Interviewer: A methionine lies among acidic side chains and small alanines on the helical face of this target, an ESAT-6-like protein from Brevibacteriaceae.

The target sequence is MSYFEVDSERVISAAGMANKSVETLSTETDALMAHLNSLADSWKGGAAQNFQSVAKEWEGVQRRVHESLGKIRDALQTAGTQYSDVENSNMRMFSA

The starting antibody Fv is VH: QVQLVQSGAEVKKPGASVKVSCKASGYTFSLRFINWVRQAPGQGLEWMGWILPYYGDTNYAQKVQGRVTMTADTSTSTAYMDLRSLRSDDTAVYYCARAPQGGGFGALDVWGQGTTVTVSS VL: DIVMTQTPLSLSVTPGQPASISCKSSQSLDEQIFSTDLYWYLQKPGQPPQLLIYKISNRASGVPDRFSGSGSGTDFTLKISRVEAEDVGIYYCMQSNYNRATFGQGTKVEIK

How should we read the comparisons?

Designer: Structures and binding changes alike are computed, with no measurement to confirm them. H: and L: mark the antibody's heavy and light chains, each numbered sequentially. Target residues, like that methionine, M33, have no prefix.

Interviewer: What comes of H:G103->Y with L:Q32->A?

Designer: Predicted binding is unchanged, so the start remains the working design. Neither original residue, in CDR-H3 and CDR-L1, holds the target, and their replacements only graze R63 and K56, respectively.

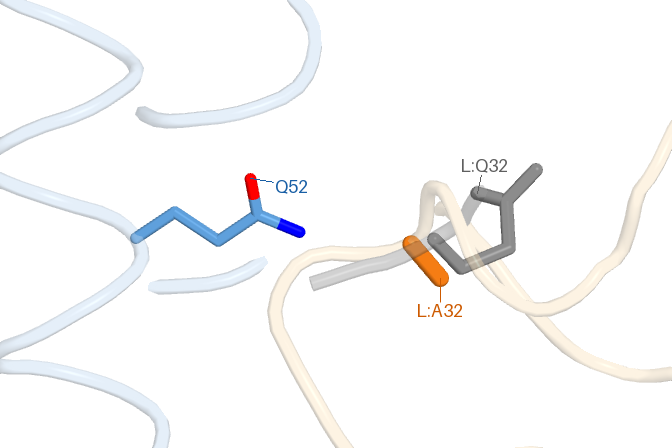
L:Q32->A near Q52, with the old side chain gray, the new one orange and the target blue. Only one of the repeated predictions is pictured each time, with dashes for its possible hydrogen bonds; the discussion ignores those that don't recur across predictions.

Interviewer: And H:Q101->L with L:Q32->A?

Designer: Predicted binding is weaker. H:Q101 in CDR-H3 hydrogen-bonds to T27 and the E23 backbone, which leucine's side chain cannot do. The variant has no reliable pose, but L:Q32->A was tolerated before, so suspicion falls on the leucine.

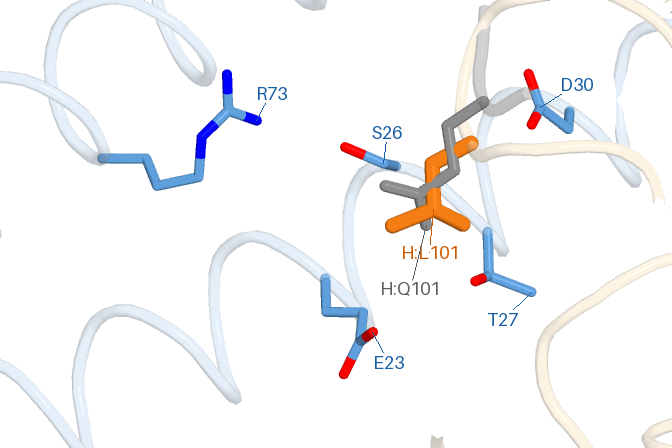
H:Q101->L beside target E23, S26 and T27.

Interviewer: What about H:D57->E with H:G103->Y?

Designer: The pair is predicted to be neutral and is not kept. Either acid in CDR-H2 hydrogen-bonds to H35, while the tyrosine finds no steady partner.

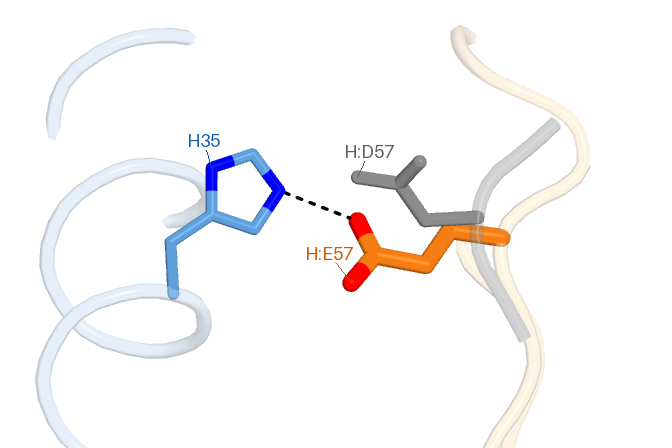
H:D57->E beside target H35.

Interviewer: How do H:G106->L and L:I33->T fare?

Designer: Predicted binding is improved, and both enter the working design. In CDR-L1, threonine keeps the Q52 contact, gives up A40 and adds a backbone hydrogen bond to K56. H:L106 has no steady target contact, though it might shape CDR-H3. Neither mutation can be credited alone.

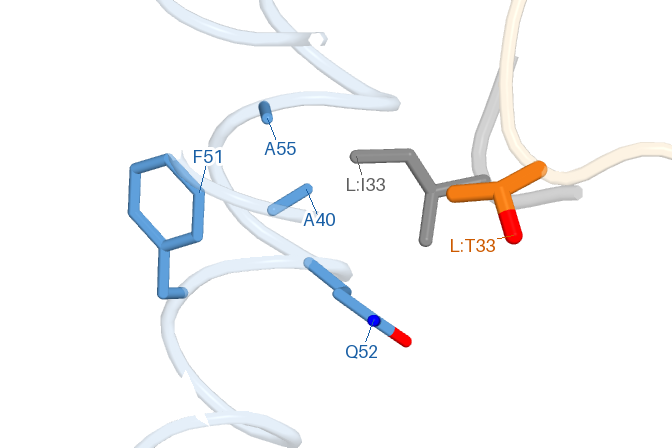
L:I33->T among target A40, Q52 and A55.

Interviewer: Then H:W50->A with H:Q101->S?

Designer: Predicted binding is greatly reduced, with no dependable pose. Alanine removes the CDR-H2 ring resting on A34, and serine may be too short for glutamine's hydrogen bonds. Either loss could matter.

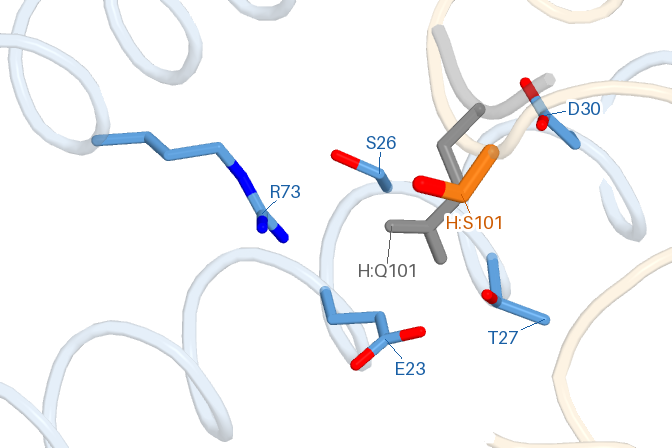
H:Q101->S near target E23, S26 and T27.

Interviewer: What happens with H:Q101->R and L:N97->H?

Designer: They are predicted to be strongly deleterious. L:N97 in CDR-L3 only brushed N37, so I suspect that arginine fits poorly in glutamine's place. Without a trustworthy pose, that remains an inference.

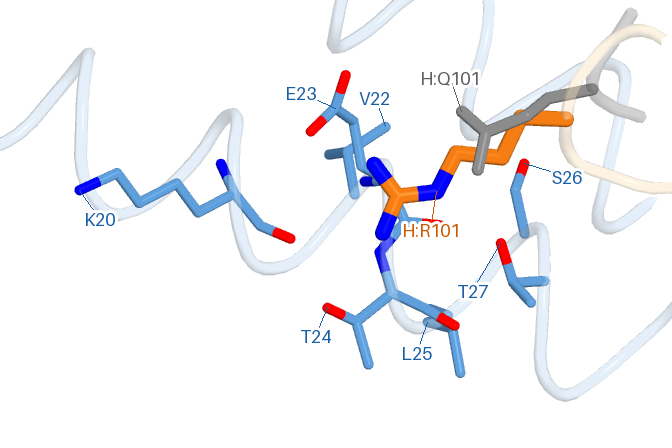
H:Q101->R laid onto the earlier design's pose, near target E23, S26 and T27.

Interviewer: And H:L31->H with H:F105->N?

Designer: Predicted binding is about the same, and neither is kept. In CDR-H1, histidine lies against E23 and T27 much as leucine did. H:105, in CDR-H3, has no steady contact with either side chain in this round.

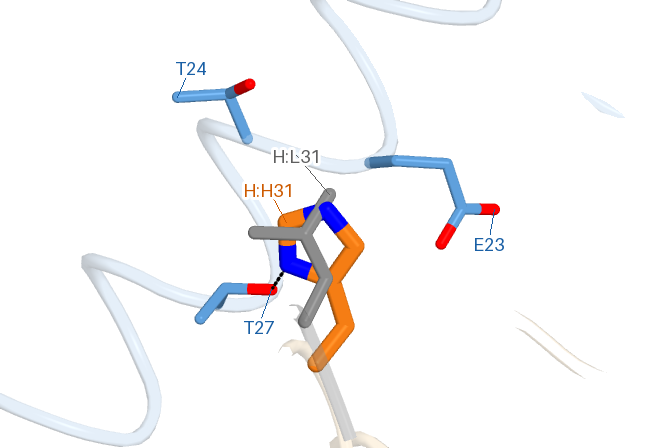
H:L31->H beside target E23, T24 and T27.

Interviewer: What about H:Y54->T with L:S35->H?

Designer: This pair is also predicted to be neutral, so the working design stands. H:54 in CDR-H2 only skims the target either way. L:35 in CDR-L1 keeps its backbone hydrogen bond to E59, which needs no particular side chain.

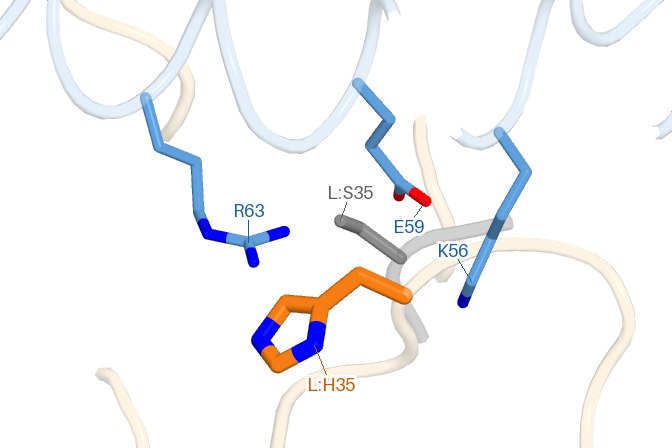
L:S35->H near target K56, E59 and R63.

Interviewer: How about H:G104->D with H:L106->G?

Designer: Predicted binding is far weaker. Neither CDR-H3 position held the target and the variant cannot be placed reliably, so contacts do not explain it. An altered loop shape is one possibility.

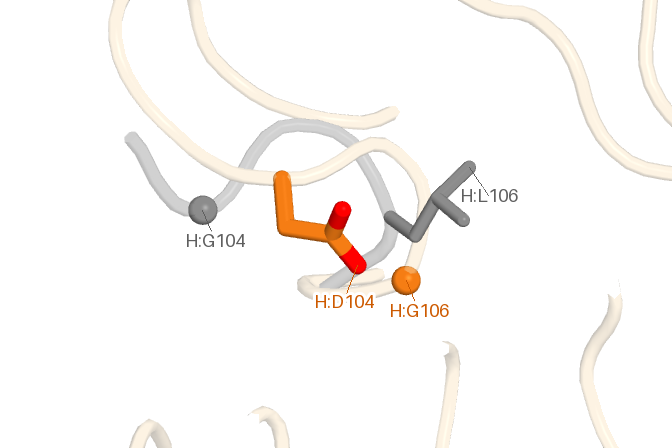
H:G104->D and H:L106->G laid onto the earlier design's pose, with no target residue close enough to draw.

Interviewer: And H:T28->N with H:F33->H, both in CDR-H1?

Designer: Predicted binding is sharply reduced. The threonine hydrogen-bonded to E23, and the phenylalanine leaned on D30. A longer amide and a more polar ring may disturb those contacts, but there is no credible pose to check.

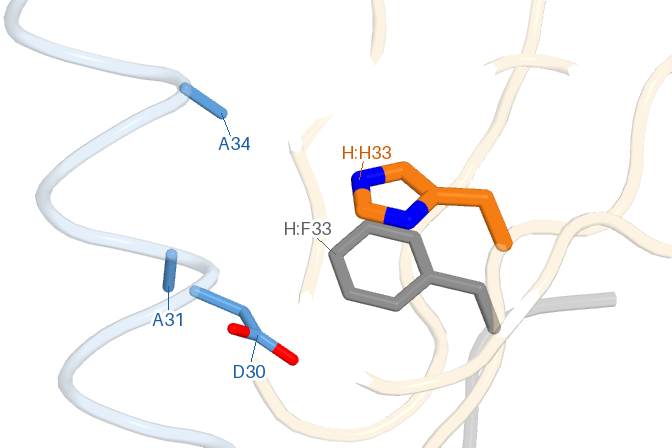
H:F33->H near target D30, A31 and A34.

Interviewer: What of H:F33->G with L:Y98->P?

Designer: That is predicted to be highly deleterious. It removes one ring from D30 and another, in CDR-L3, from M33 and A34. Glycine and proline could also alter the loop backbones, though the new pose is uncertain.

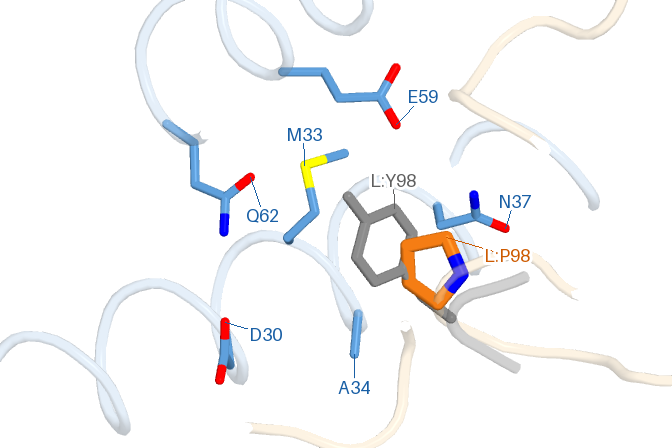
L:Y98->P near target M33, A34 and N37.

Interviewer: Then H:D57->M with L:T33->I?

Designer: Predicted binding is stronger, and this becomes the working design. Methionine trades the hydrogen bond to H35 for packing against A31 and H35, a plausible fit for a flexible nonpolar chain. The restored isoleucine keeps threonine's contacts, so methionine seems the likelier contributor, though it is not isolated.

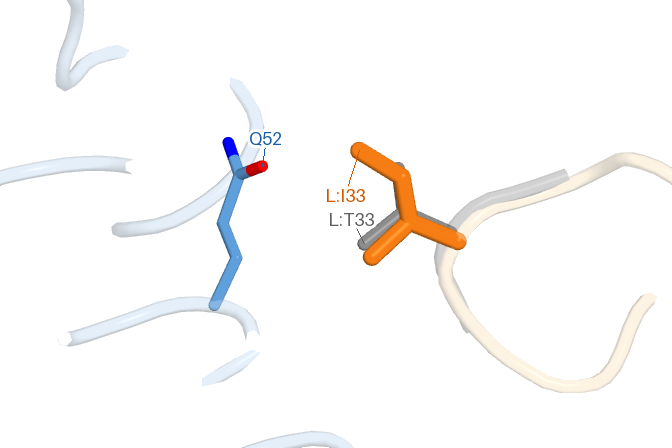
L:T33->I beside target Q52.

Interviewer: How do H:Y55->F and H:G102->M compare?

Designer: They leave predicted binding reduced. In CDR-H2, phenylalanine still covers E28 and A31 but lacks the hydroxyl that bonded to E28. In CDR-H3, methionine reaches V22, S26, L69 and G70, but glycine's backbone bond to D30 disappears. The added packing apparently does not compensate.

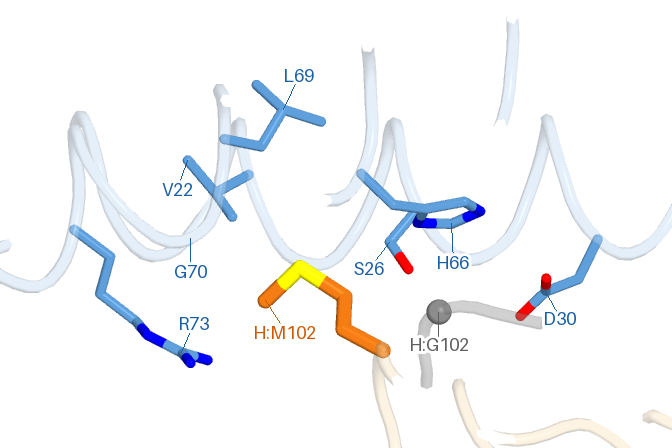
H:G102->M among target V22, S26, D30, L69 and G70.

Interviewer: And H:R32->Y with L:S35->D?

Designer: The pair is predicted to be beneficial, and both join the working design. Serine hydrogen-bonded to E59 and R63. Aspartate keeps the backbone bond to E59 and forms salt bridges with K56 and R63, which may outweigh repulsion from E59. In CDR-H1, tyrosine just reaches E23, where arginine had no steady contact. H:F105 also settles against M33 and A34 as L:Y98 leaves them, so the gain may have several sources.

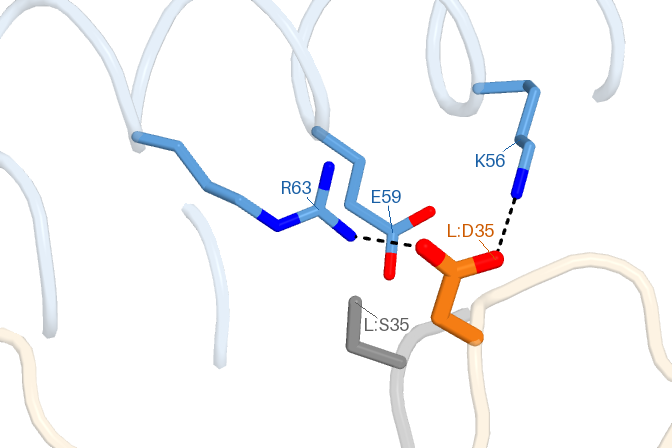
L:S35->D among target K56, E59 and R63.

Interviewer: What about H:Y32->R with H:G102->N?

Designer: Predicted binding is much weaker. Arginine again lacks a steady partner, while asparagine loses the backbone bond to D30 and merely grazes H66. H:F105 also leaves M33 and A34. Both replacements of H:G102 lose that bond, suggesting that the loop needs glycine there.

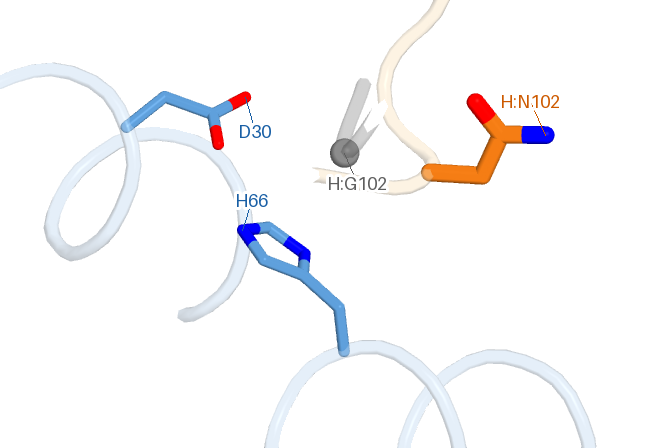
H:G102->N near target D30 and H66.

Interviewer: And H:Q101->P with L:Y98->F?

Designer: Predicted binding is greatly reduced. Proline sits against E23, S26 and T27 without glutamine's hydrogen bonds. The L:98 ring moves from A40 and D41 to D30, M33 and A34, possibly displacing H:F105, which loses the latter two.

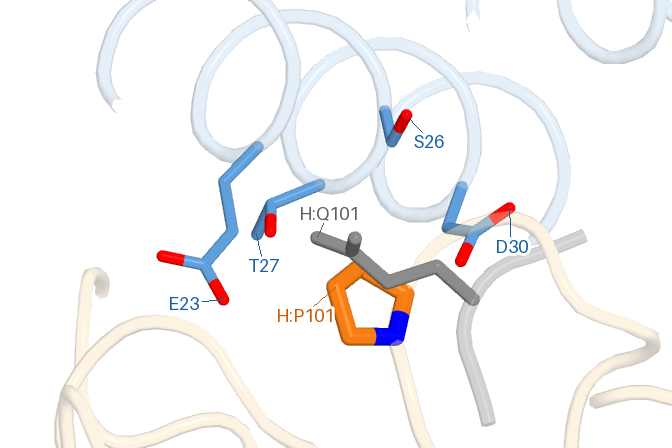
H:Q101->P beside target E23, S26, T27 and D30.

Interviewer: How about H:L52->Y with L:Y98->F?

Designer: They are predicted to be strongly deleterious. In CDR-H2, tyrosine extends leucine's T27 contact to D30 and A31, while L:F98 shifts to M33 and N37. H:T28, H:L31 and H:Q101 lose hydrogen bonds around E23 and T27. The bulkier residue may pry that region apart, but either mutation could be responsible.

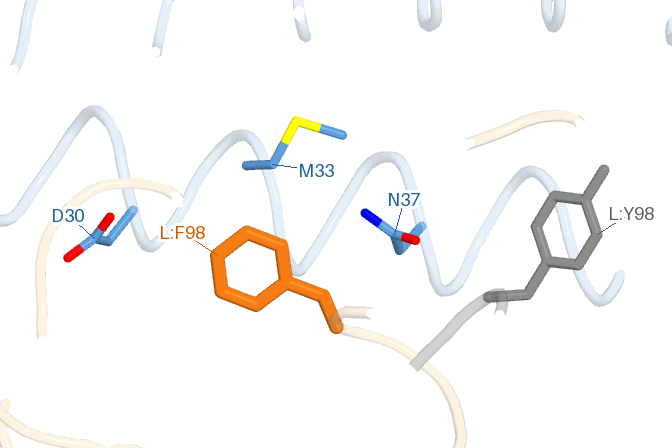
L:Y98->F near target D30, M33 and N37, with the old binder laid onto the new pose.

Interviewer: Which variant ranks highest overall?

Designer: The working design, which differs from the start by H:R32->Y, H:D57->M, H:G106->L and L:S35->D. Its predicted binding is far stronger, and its interface is modelled with confidence.

Its sequence is VH: QVQLVQSGAEVKKPGASVKVSCKASGYTFSLYFINWVRQAPGQGLEWMGWILPYYGMTNYAQKVQGRVTMTADTSTSTAYMDLRSLRSDDTAVYYCARAPQGGGFLALDVWGQGTTVTVSS VL: DIVMTQTPLSLSVTPGQPASISCKSSQSLDEQIFDTDLYWYLQKPGQPPQLLIYKISNRASGVPDRFSGSGSGTDFTLKISRVEAEDVGIYYCMQSNYNRATFGQGTKVEIK

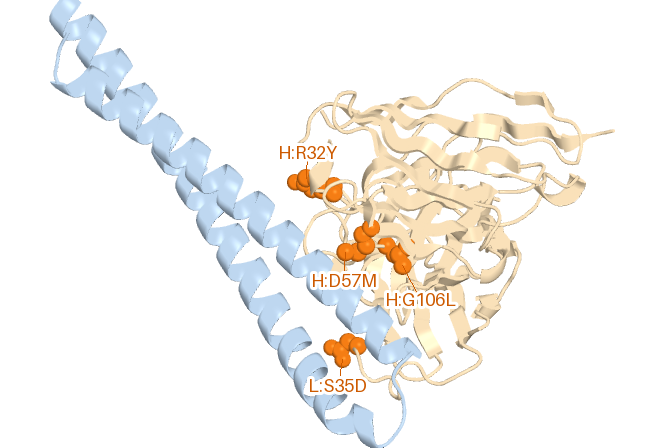
The final complex, with the target pale blue, the binder pale orange and side chains that differ from the start as orange spheres.

Interviewer: So what does this target want from a binder?

Designer: The predictions favor hydrogen bonds along E23 to D30, from glutamine at H:101, the backbone of glycine at H:102 and tyrosine at H:55. Around A31 to H35, they favor nonpolar packing from H:W50, H:M57, H:F105 and L:F34. They also favor aspartate at L:35 to meet K56 and R63, and tyrosine at L:98 beside A40 and D41.

Because the mutations come in pairs, individual preferences are inferences. Still, the predictions argue against replacing H:Q101 or H:G102, removing the phenylalanine at H:33, or gaining packing at the expense of the hydrogen bonds from E23 to D30.